Q: The target is a PRELI/MSF1 domain-containing protein from Glomeraceae.

Its sequence is: MKSFTYLAVRLLLLRVVSKKFIIFNMKLFEATHTFFYDWSQVSAANWRKYPNANCPHVVAIDVLDRHVDPETGVLRTERLITCHQTIPGMLNRMCGGCTISYAREVSEIDPQNKVLKMTSCNLSMNHLINVTETVTYTEDPTNLSRTLFKQEARIKCGESISRFAGYIENFFIQRFRDNAAQGRKGFENVLMGQGEAA

The starting minibinder is: GYRLVNIAPFEEGDTIGRIEAYKSDEEIVIIQYVENKNGTEYKTVDIVGIKNAKRLLDLFEGEARDLKPDKPIVADKYIEALRKLREEL

A model of the two together, with the target as the first chain:
């Protein structure tokens, strides 16, 4: 059950939503940053972020759904992200040696309120670990030429891996920190290239 | 309810922050706040059930000791917080 098709992904999402974890360990991560670019510049640059060289582990991105809410103008996109990555050996053995993992991402762009929100969760290994991430980009209400970044991540480990939870949690937190730092640098490079067009 | 076990501010290189440790009857909570000179702020919260505390505190200490060559002040503050938490177990 670790290899997913579109239908299997939808069924797995339903099970994850309705399933209760017995949680022994949980880690929360938050990061905030201020970009000195307006929201329109930052939101436009964000679309270049996902298909780029900064994410070498991403093997495929599939759009599962995309539509605009006619009442609000919000663009909602749901994507399946397929990654090829190495995980710690003990965890890898517990998940059967699989090096392909799947995550679901929902992005919402609200140009009227100048909010970009992206929420993701892992689909692979969801009976062992649940990783949920929310990233938001909002206009700074005190300075309209600036954009506020917020990243929140929650890592919950199930009972069967509770004795390894610290290693697992720190592995993901380090990945969040590394990806955020590399993403911010690459993101700001794209923004510098876009600033002349504004 | 939670009781404060340790609070330790730190400043090292480009970072300013603090480590807070709390305990209840059911769990231990360790919070780390960090602000970098580039204006990035982040917060990490570890929630550890009492049944797993001794094992997880040992793991956290190992990670802090691995950090020590790069960030000796932060690592030592973290290790001291873990020591105080062990005393409460």
């Amino acid at each position: 059950m670790k290899s997913f098709t579109y239908l299997a992904v939808r069924l797995l999402l339903l099970r994850v939503v309705s399933k209760k974890f017995i949680i022994f360990n949980m880690k929360l991560f938050e990061a905030t940053h201020t970009f000195f670019y307006d929201w329109s510049q930052v939101s436009a640059a964000n679309w270049r972020k996902y298909p780029n060289a900064n994410c070498p582990h991403v093997v495929a991105i599939d759009v599962l759904d995309r539509h605009v809410d006619p009442e609000t103008g919000v663009l909602r996109t749901e994507r399946l992200i397929t990654c090829h990555q190495t995980i710690p050996g003990m965890l890898n053995r517990m998940c059967g040696g699989c090096t392909i993992s799947y995550a679901r991402e929902v992005s919402e762009i609200d140009p009227q309120n100048k909010v970009l929100k992206m929420t993701s969760c892992n689909l692979s290994m969801n009976h062992l670990i649940n990783v949920t991430e929310t990233v938001t980009y909002t206009e700074d209400p005190t300075n309209l030429s600036r954009t506020l970044f917020k990243q929140e991540a929650r890592i919950k480990c199930g009972e069967s891996i509770s004795r390894f939870a610290g290693y697992i949690e720190n592995f993901f937190i380090q990945r969040f920190r590394d990806n955020a730092a590399q993403g911010r640098k690459g993101f700001e490079n794209v923004l510098m290239g876009q600033g002349e067009a504004a | 309810g939670y009781r404060l076990v340790n609070i330790a501010p730190f400043e090292e290189g480009d970072t300013i922050g603090r480590i807070e440790a709390y305990k209840s009857d059911e769990e231990i909570v360790i919070i780390q706040y960090v602000e970098n000179k580039n204006g990035t702020e982040y917060k990490t919260v570890d929630i550890v059930g009492i049944k797993n505390a001794k094992r997880l505190l040992d793991l956290f200490e190992g990670e802090a000791r691995d950090l020590k060559p790069d960030k000796p002040i932060v690592a030592d503050k973290y290790i001291e917080a873990l020591r105080k938490l062990r005393e409460e177990l």

A: All structures and binding changes discussed here are computational predictions, not experimental observations.

Q: What does G39S, in the binder's fourth strand, do?

A: It is predicted to weaken binding. Serine adds a small polar side chain and restricts the backbone more than glycine does. Neither the starting design nor this variant can be placed reliably on the target, so no contact explains the result. The starting design remains the baseline, the best design so far.

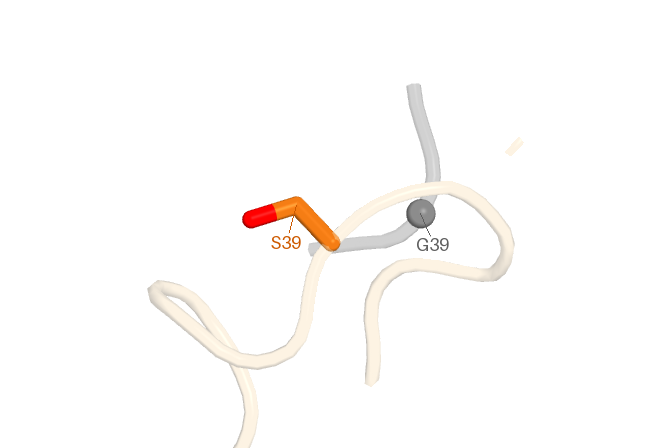
Close-up of G39S, with the old side chain in gray and the new one in orange; target residues, blue in these close-ups, are too distant to appear here. In every panel, a dashed line is a polar contact in that particular model; only those that persist from model to model count as bonds in the text.

Q: What about G49R together with L56S?

A: The pair is inferior by the score and is dropped. It puts a long, positive side chain on strand 4 and replaces a hydrophobic leucine on helix 1 with a small polar residue. The binding position stays uncertain, and the two effects cannot be separated.

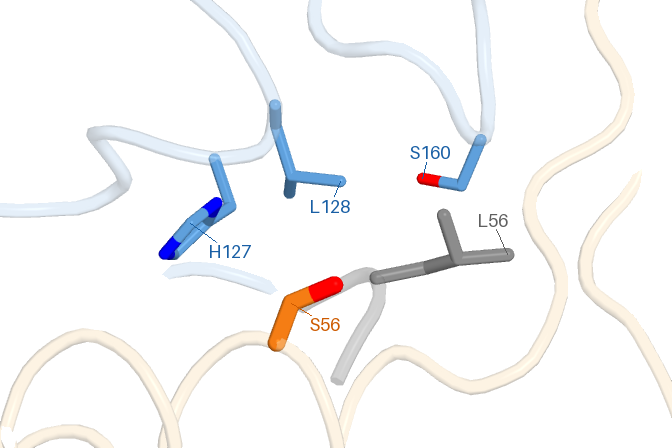
Close-up of L56S with target residues His127, Leu128 and Ser160.

Q: How does N6H fare?

A: Predicted binding is essentially unchanged, so the baseline stays. An imidazole ring replaces an amide on the binder's first strand, and neither version docks in a dependable way.

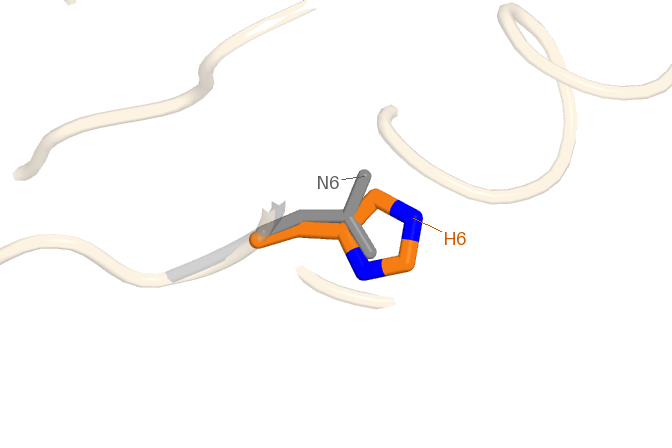
Close-up of N6H, with no target residue near enough to draw.

Q: And K43N?

A: This substitution is predicted to weaken binding, and the binder keeps Lys43. Asparagine shortens this strand 4 side chain and removes its positive charge, but the complex is too uncertain to identify a lost interaction.

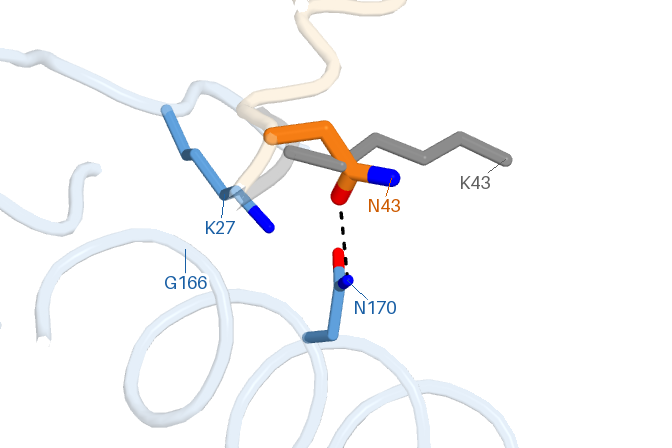
Close-up of K43N with target residues Lys27, Gly166 and Asn170.

Q: What happens with D46L on the same strand?

A: By the score, it is inferior to the baseline. Leucine exchanges a carboxylate for a hydrophobic branch without giving the binder a clear place on the target. The binder's Asp46 is retained.

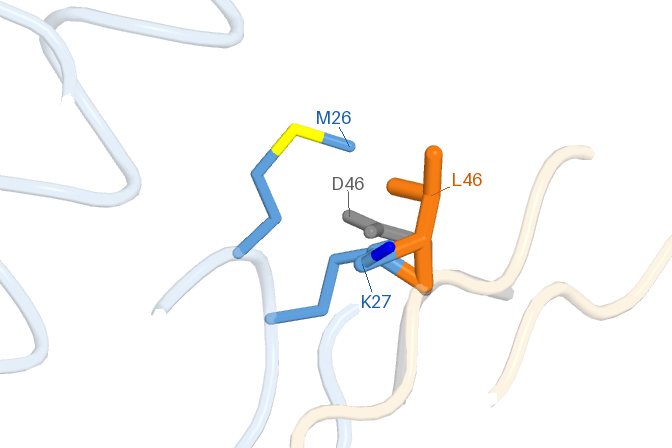
Close-up of D46L with target residues Met26 and Lys27.

Q: What comes of combining E41W and V45Y?

A: Together they are predicted to weaken binding, and neither is kept. Both put large aromatic rings on strand 4. Such rings can bury considerable surface where a matching hollow exists, but no trustworthy fit emerges here.

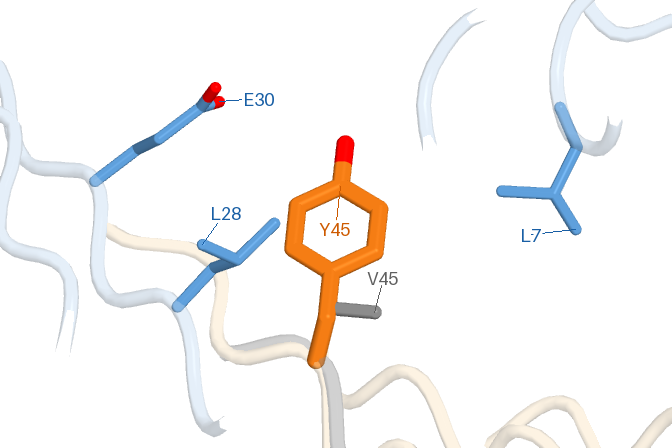
Close-up of V45Y with target residues Leu7, Leu28 and Glu30.

Q: And Y42W with L56S?

A: This step is inferior by the score and is set aside. It enlarges a ring on strand 4 and removes hydrophobic bulk from helix 1, with the docking still unresolved. Both variants containing L56S fall below the baseline, but each has another substitution, so serine cannot take the blame alone.

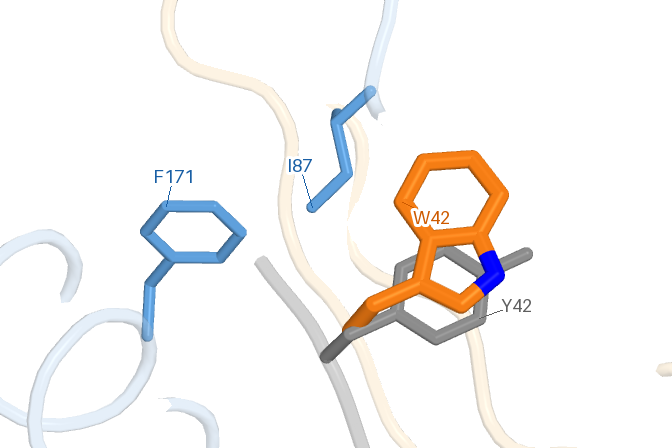
Close-up of Y42W with target residues Ile87 and Phe171.

Q: How does V48R compare?

A: Weaker binding is predicted, so the binder's Val48 stays. Branched valine generally suits a strand, and a long, charged arginine might disturb strand 4. That is only an inference, with no reliable contacts to support it.

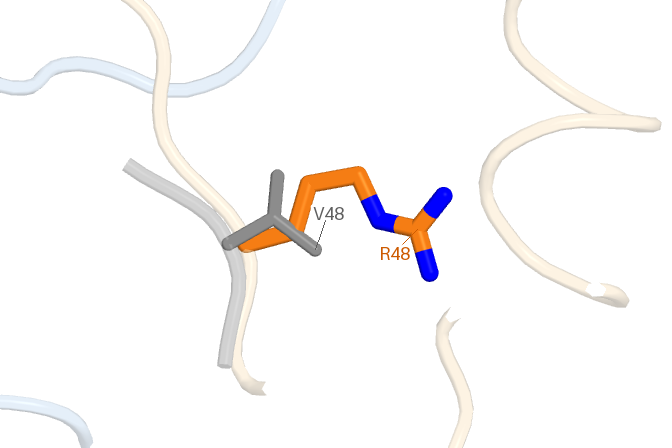
Close-up of V48R, with no target residue within drawing distance.

Q: What does the charge reversal K43E do?

A: It is inferior by the score and is not carried forward. Both a neutral and an acidic replacement thus rank below the binder's Lys43, although the uncertain placement leaves the reason open.

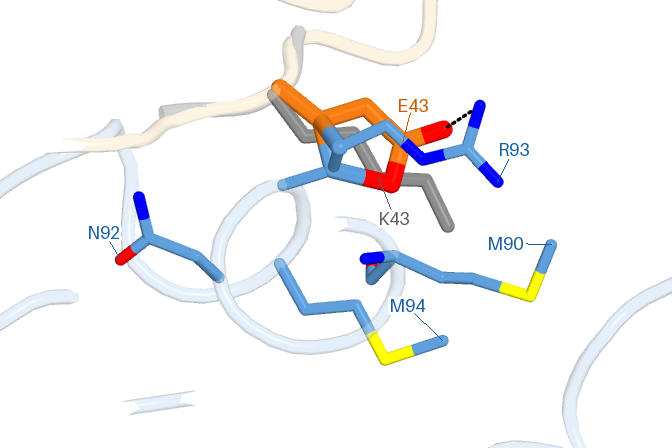
Close-up of K43E with target residues Met90, Asn92, Arg93 and Met94.

Q: What about V34E, in strand 3?

A: V34E is predicted to strengthen binding greatly and becomes the baseline. With valine, the binder has no well-defined position. With glutamate, it docks confidently, and its Glu34 forms a salt bridge with Arg177 on a target helix. Valine cannot offer that pairing of opposite charges, which plausibly helps fix the binder's orientation. As the only change, this substitution earns the credit.

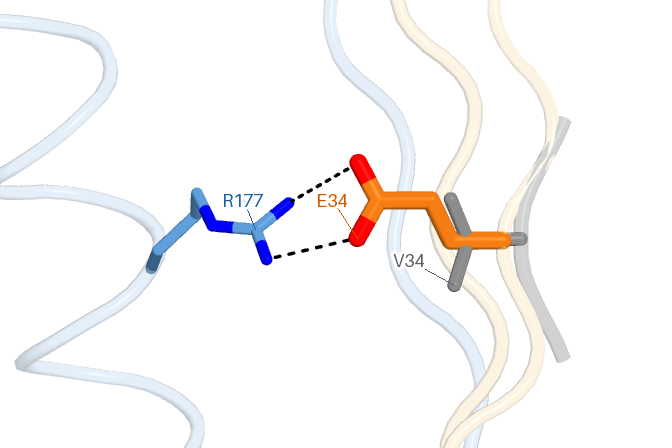
Close-up of V34E with target residue Arg177.

Q: On that baseline, what do Y42D and L56M do?

A: The pair is far inferior by the score and is discarded. In the baseline, the binder's Tyr42 rests against the target's Phe29, Ala31 and Arg177. Aspartate still touches the first two and forms a salt bridge with Arg177. On helix 1, methionine meets the target's Phe24 and Asn25, as leucine does. Elsewhere, binder Lys43 gains a salt bridge to target Glu30, while binder Thr40 loses its hydrogen bond to target His33.

The added charge pairs may fail to repay the loss of a broad aromatic surface, though this step does not isolate Y42D.

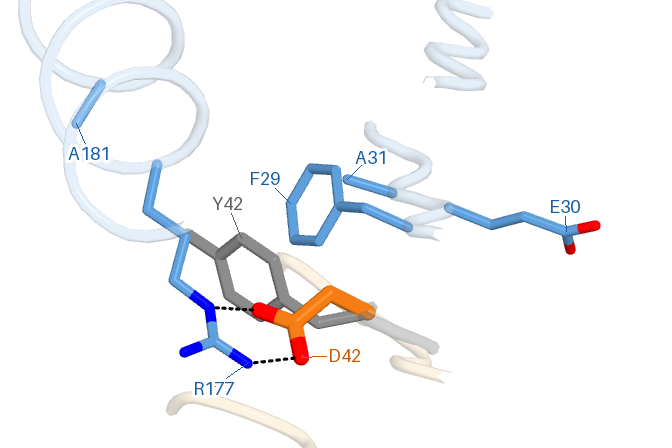
Close-up of Y42D with target residues including Phe29, Ala31 and Arg177.

Q: What if L56M comes with N38D instead?

A: This combination is predicted to strengthen binding, and both substitutions join the baseline. Asn38, in a binder loop, only grazes the target's His33 and Arg184, whereas the similarly sized but negative Asp38 forms a salt bridge with Arg184. The binder's Met56 keeps leucine's contacts with target Phe24 and Asn25. The new bridge seems the likelier cause, but neither substitution appears alone.

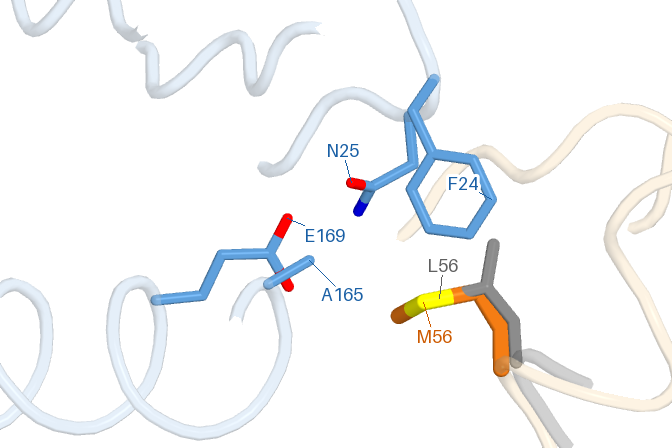
Close-up of L56M with target residues Phe24, Asn25, Ala165 and Glu169.

Q: How does R55V, next door on helix 1, turn out?

A: It is about level by the score, so the baseline keeps Arg55. That arginine lies against the target's Phe24, forms a salt bridge with Glu159 and hydrogen-bonds to Ser162. Valine merely brushes Phe24. The contacts do not explain why losing so much costs so little, a reminder that a modelled interaction need not contribute much.

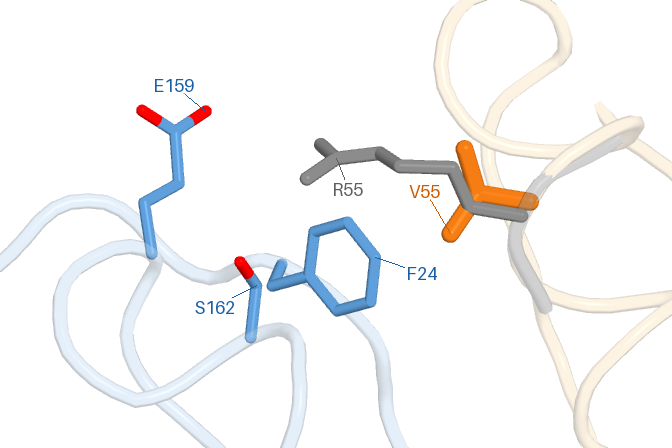
Close-up of R55V with target residues Phe24, Glu159 and Ser162.

Q: And D46Y with N52W?

A: They are predicted to weaken binding sharply, and both are rejected. Beforehand, binder Asp46 lies against target Lys27 and forms a salt bridge with it, despite sitting near the target's negative Glu169. Binder Asn52, on helix 1, touches target Phe24 and hydrogen-bonds to its backbone. Afterward, the binder can no longer be placed with confidence. Bulky rings may crowd sites suited to compact polar groups, and either substitution or both could be responsible.

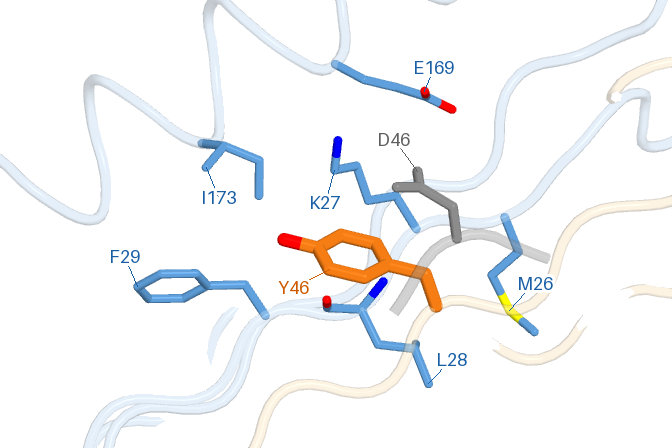
Close-up of D46Y with target residues including Lys27, Phe29, Glu169 and Ile173.

Q: What about D46Q with M56Y?

A: That variant is inferior by the score, leaving the baseline as it is. The binder's Gln46 still touches target Lys27 and gains hydrogen bonds to Asn25 and the backbone of Met26. It avoids the like-charge encounter with target Glu169 but gives up the salt bridge. Binder Tyr56 meets target Phe24 and Asn25, as methionine does.

Elsewhere, binder Glu63 gains a hydrogen bond to the backbone of target Gly166, while target Phe24 loses its hydrogen bond from binder Asn52 and its packing with binder Arg55. The cost could lie in the missing bridge, the disturbance around Phe24, or both.

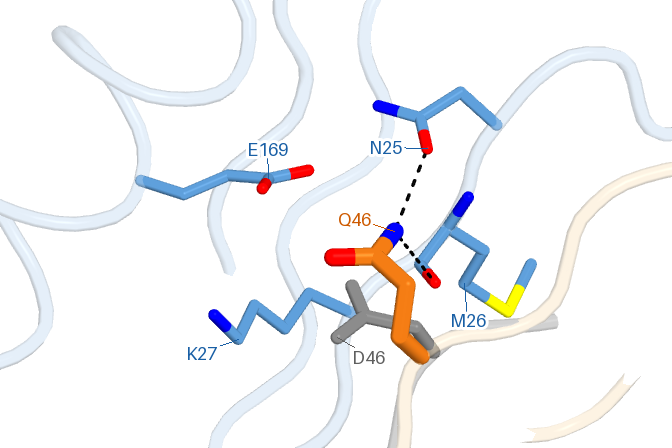
Close-up of D46Q with target residues Asn25, Met26, Lys27 and Glu169.

Q: What does G49P do?

A: It is superior by the score and enters the baseline. The binder's Gly49, in strand 4, has no consistent contact with the target, and proline makes only glancing contact with the target's Ile23, Phe24 and Asn25. Such light touches hardly explain the gain. Proline's ring may instead hold the backbone in a shape suited to binding. Arginine would not impose that constraint, although the earlier G49R comes with L56S on a different baseline.

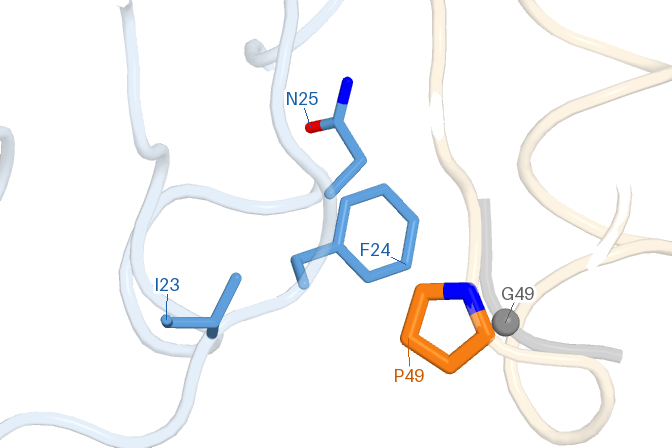
Close-up of G49P with target residues Ile23, Phe24 and Asn25.

Q: Which design ranks highest overall?

A: The one carrying V34E, N38D, G49P and L56M. It is far superior to the starting design by the score, and its interface is predicted with confidence.

Its sequence is: GYRLVNIAPFEEGDTIGRIEAYKSDEEIVIIQYEENKDGTEYKTVDIVPIKNAKRMLDLFEGEARDLKPDKPIVADKYIEALRKLREEL

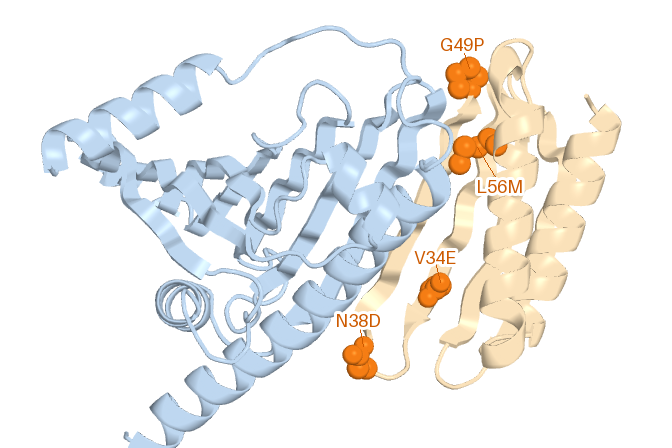
The whole final complex, with the target in pale blue, the binder in pale orange and the side chains that differ from the start as orange spheres.

Q: What does this target want from a binder?

A: The predictions favor a strand that pairs with the target's own. Binder Glu41, Lys43, Val45 and Ile47 make backbone hydrogen bonds with target Thr32, Glu30, Leu28 and Met26, respectively. Around that pairing, they favor acidic side chains facing the target's positive ones: Glu34 with Arg177, the best-supported case, along with Asp38 with Arg184 and Asp46 with Lys27.

For packing, they favor an aromatic tyrosine at binder position 42 against target Phe29, Ala31 and Arg177. Near target Phe24, they favor a compact hydrogen-bonding residue at binder position 52, a hydrophobic one such as methionine at 56, and proline at 49. Position 55 accepts arginine or valine.

They argue against shrinking the binder's Tyr42 to aspartate, removing Asp46's charge, or putting bulky rings at 46 and 52, though that evidence comes mostly from paired substitutions. Extra salt bridges or hydrogen bonds do not ensure stronger predicted binding when existing contacts are lost in exchange.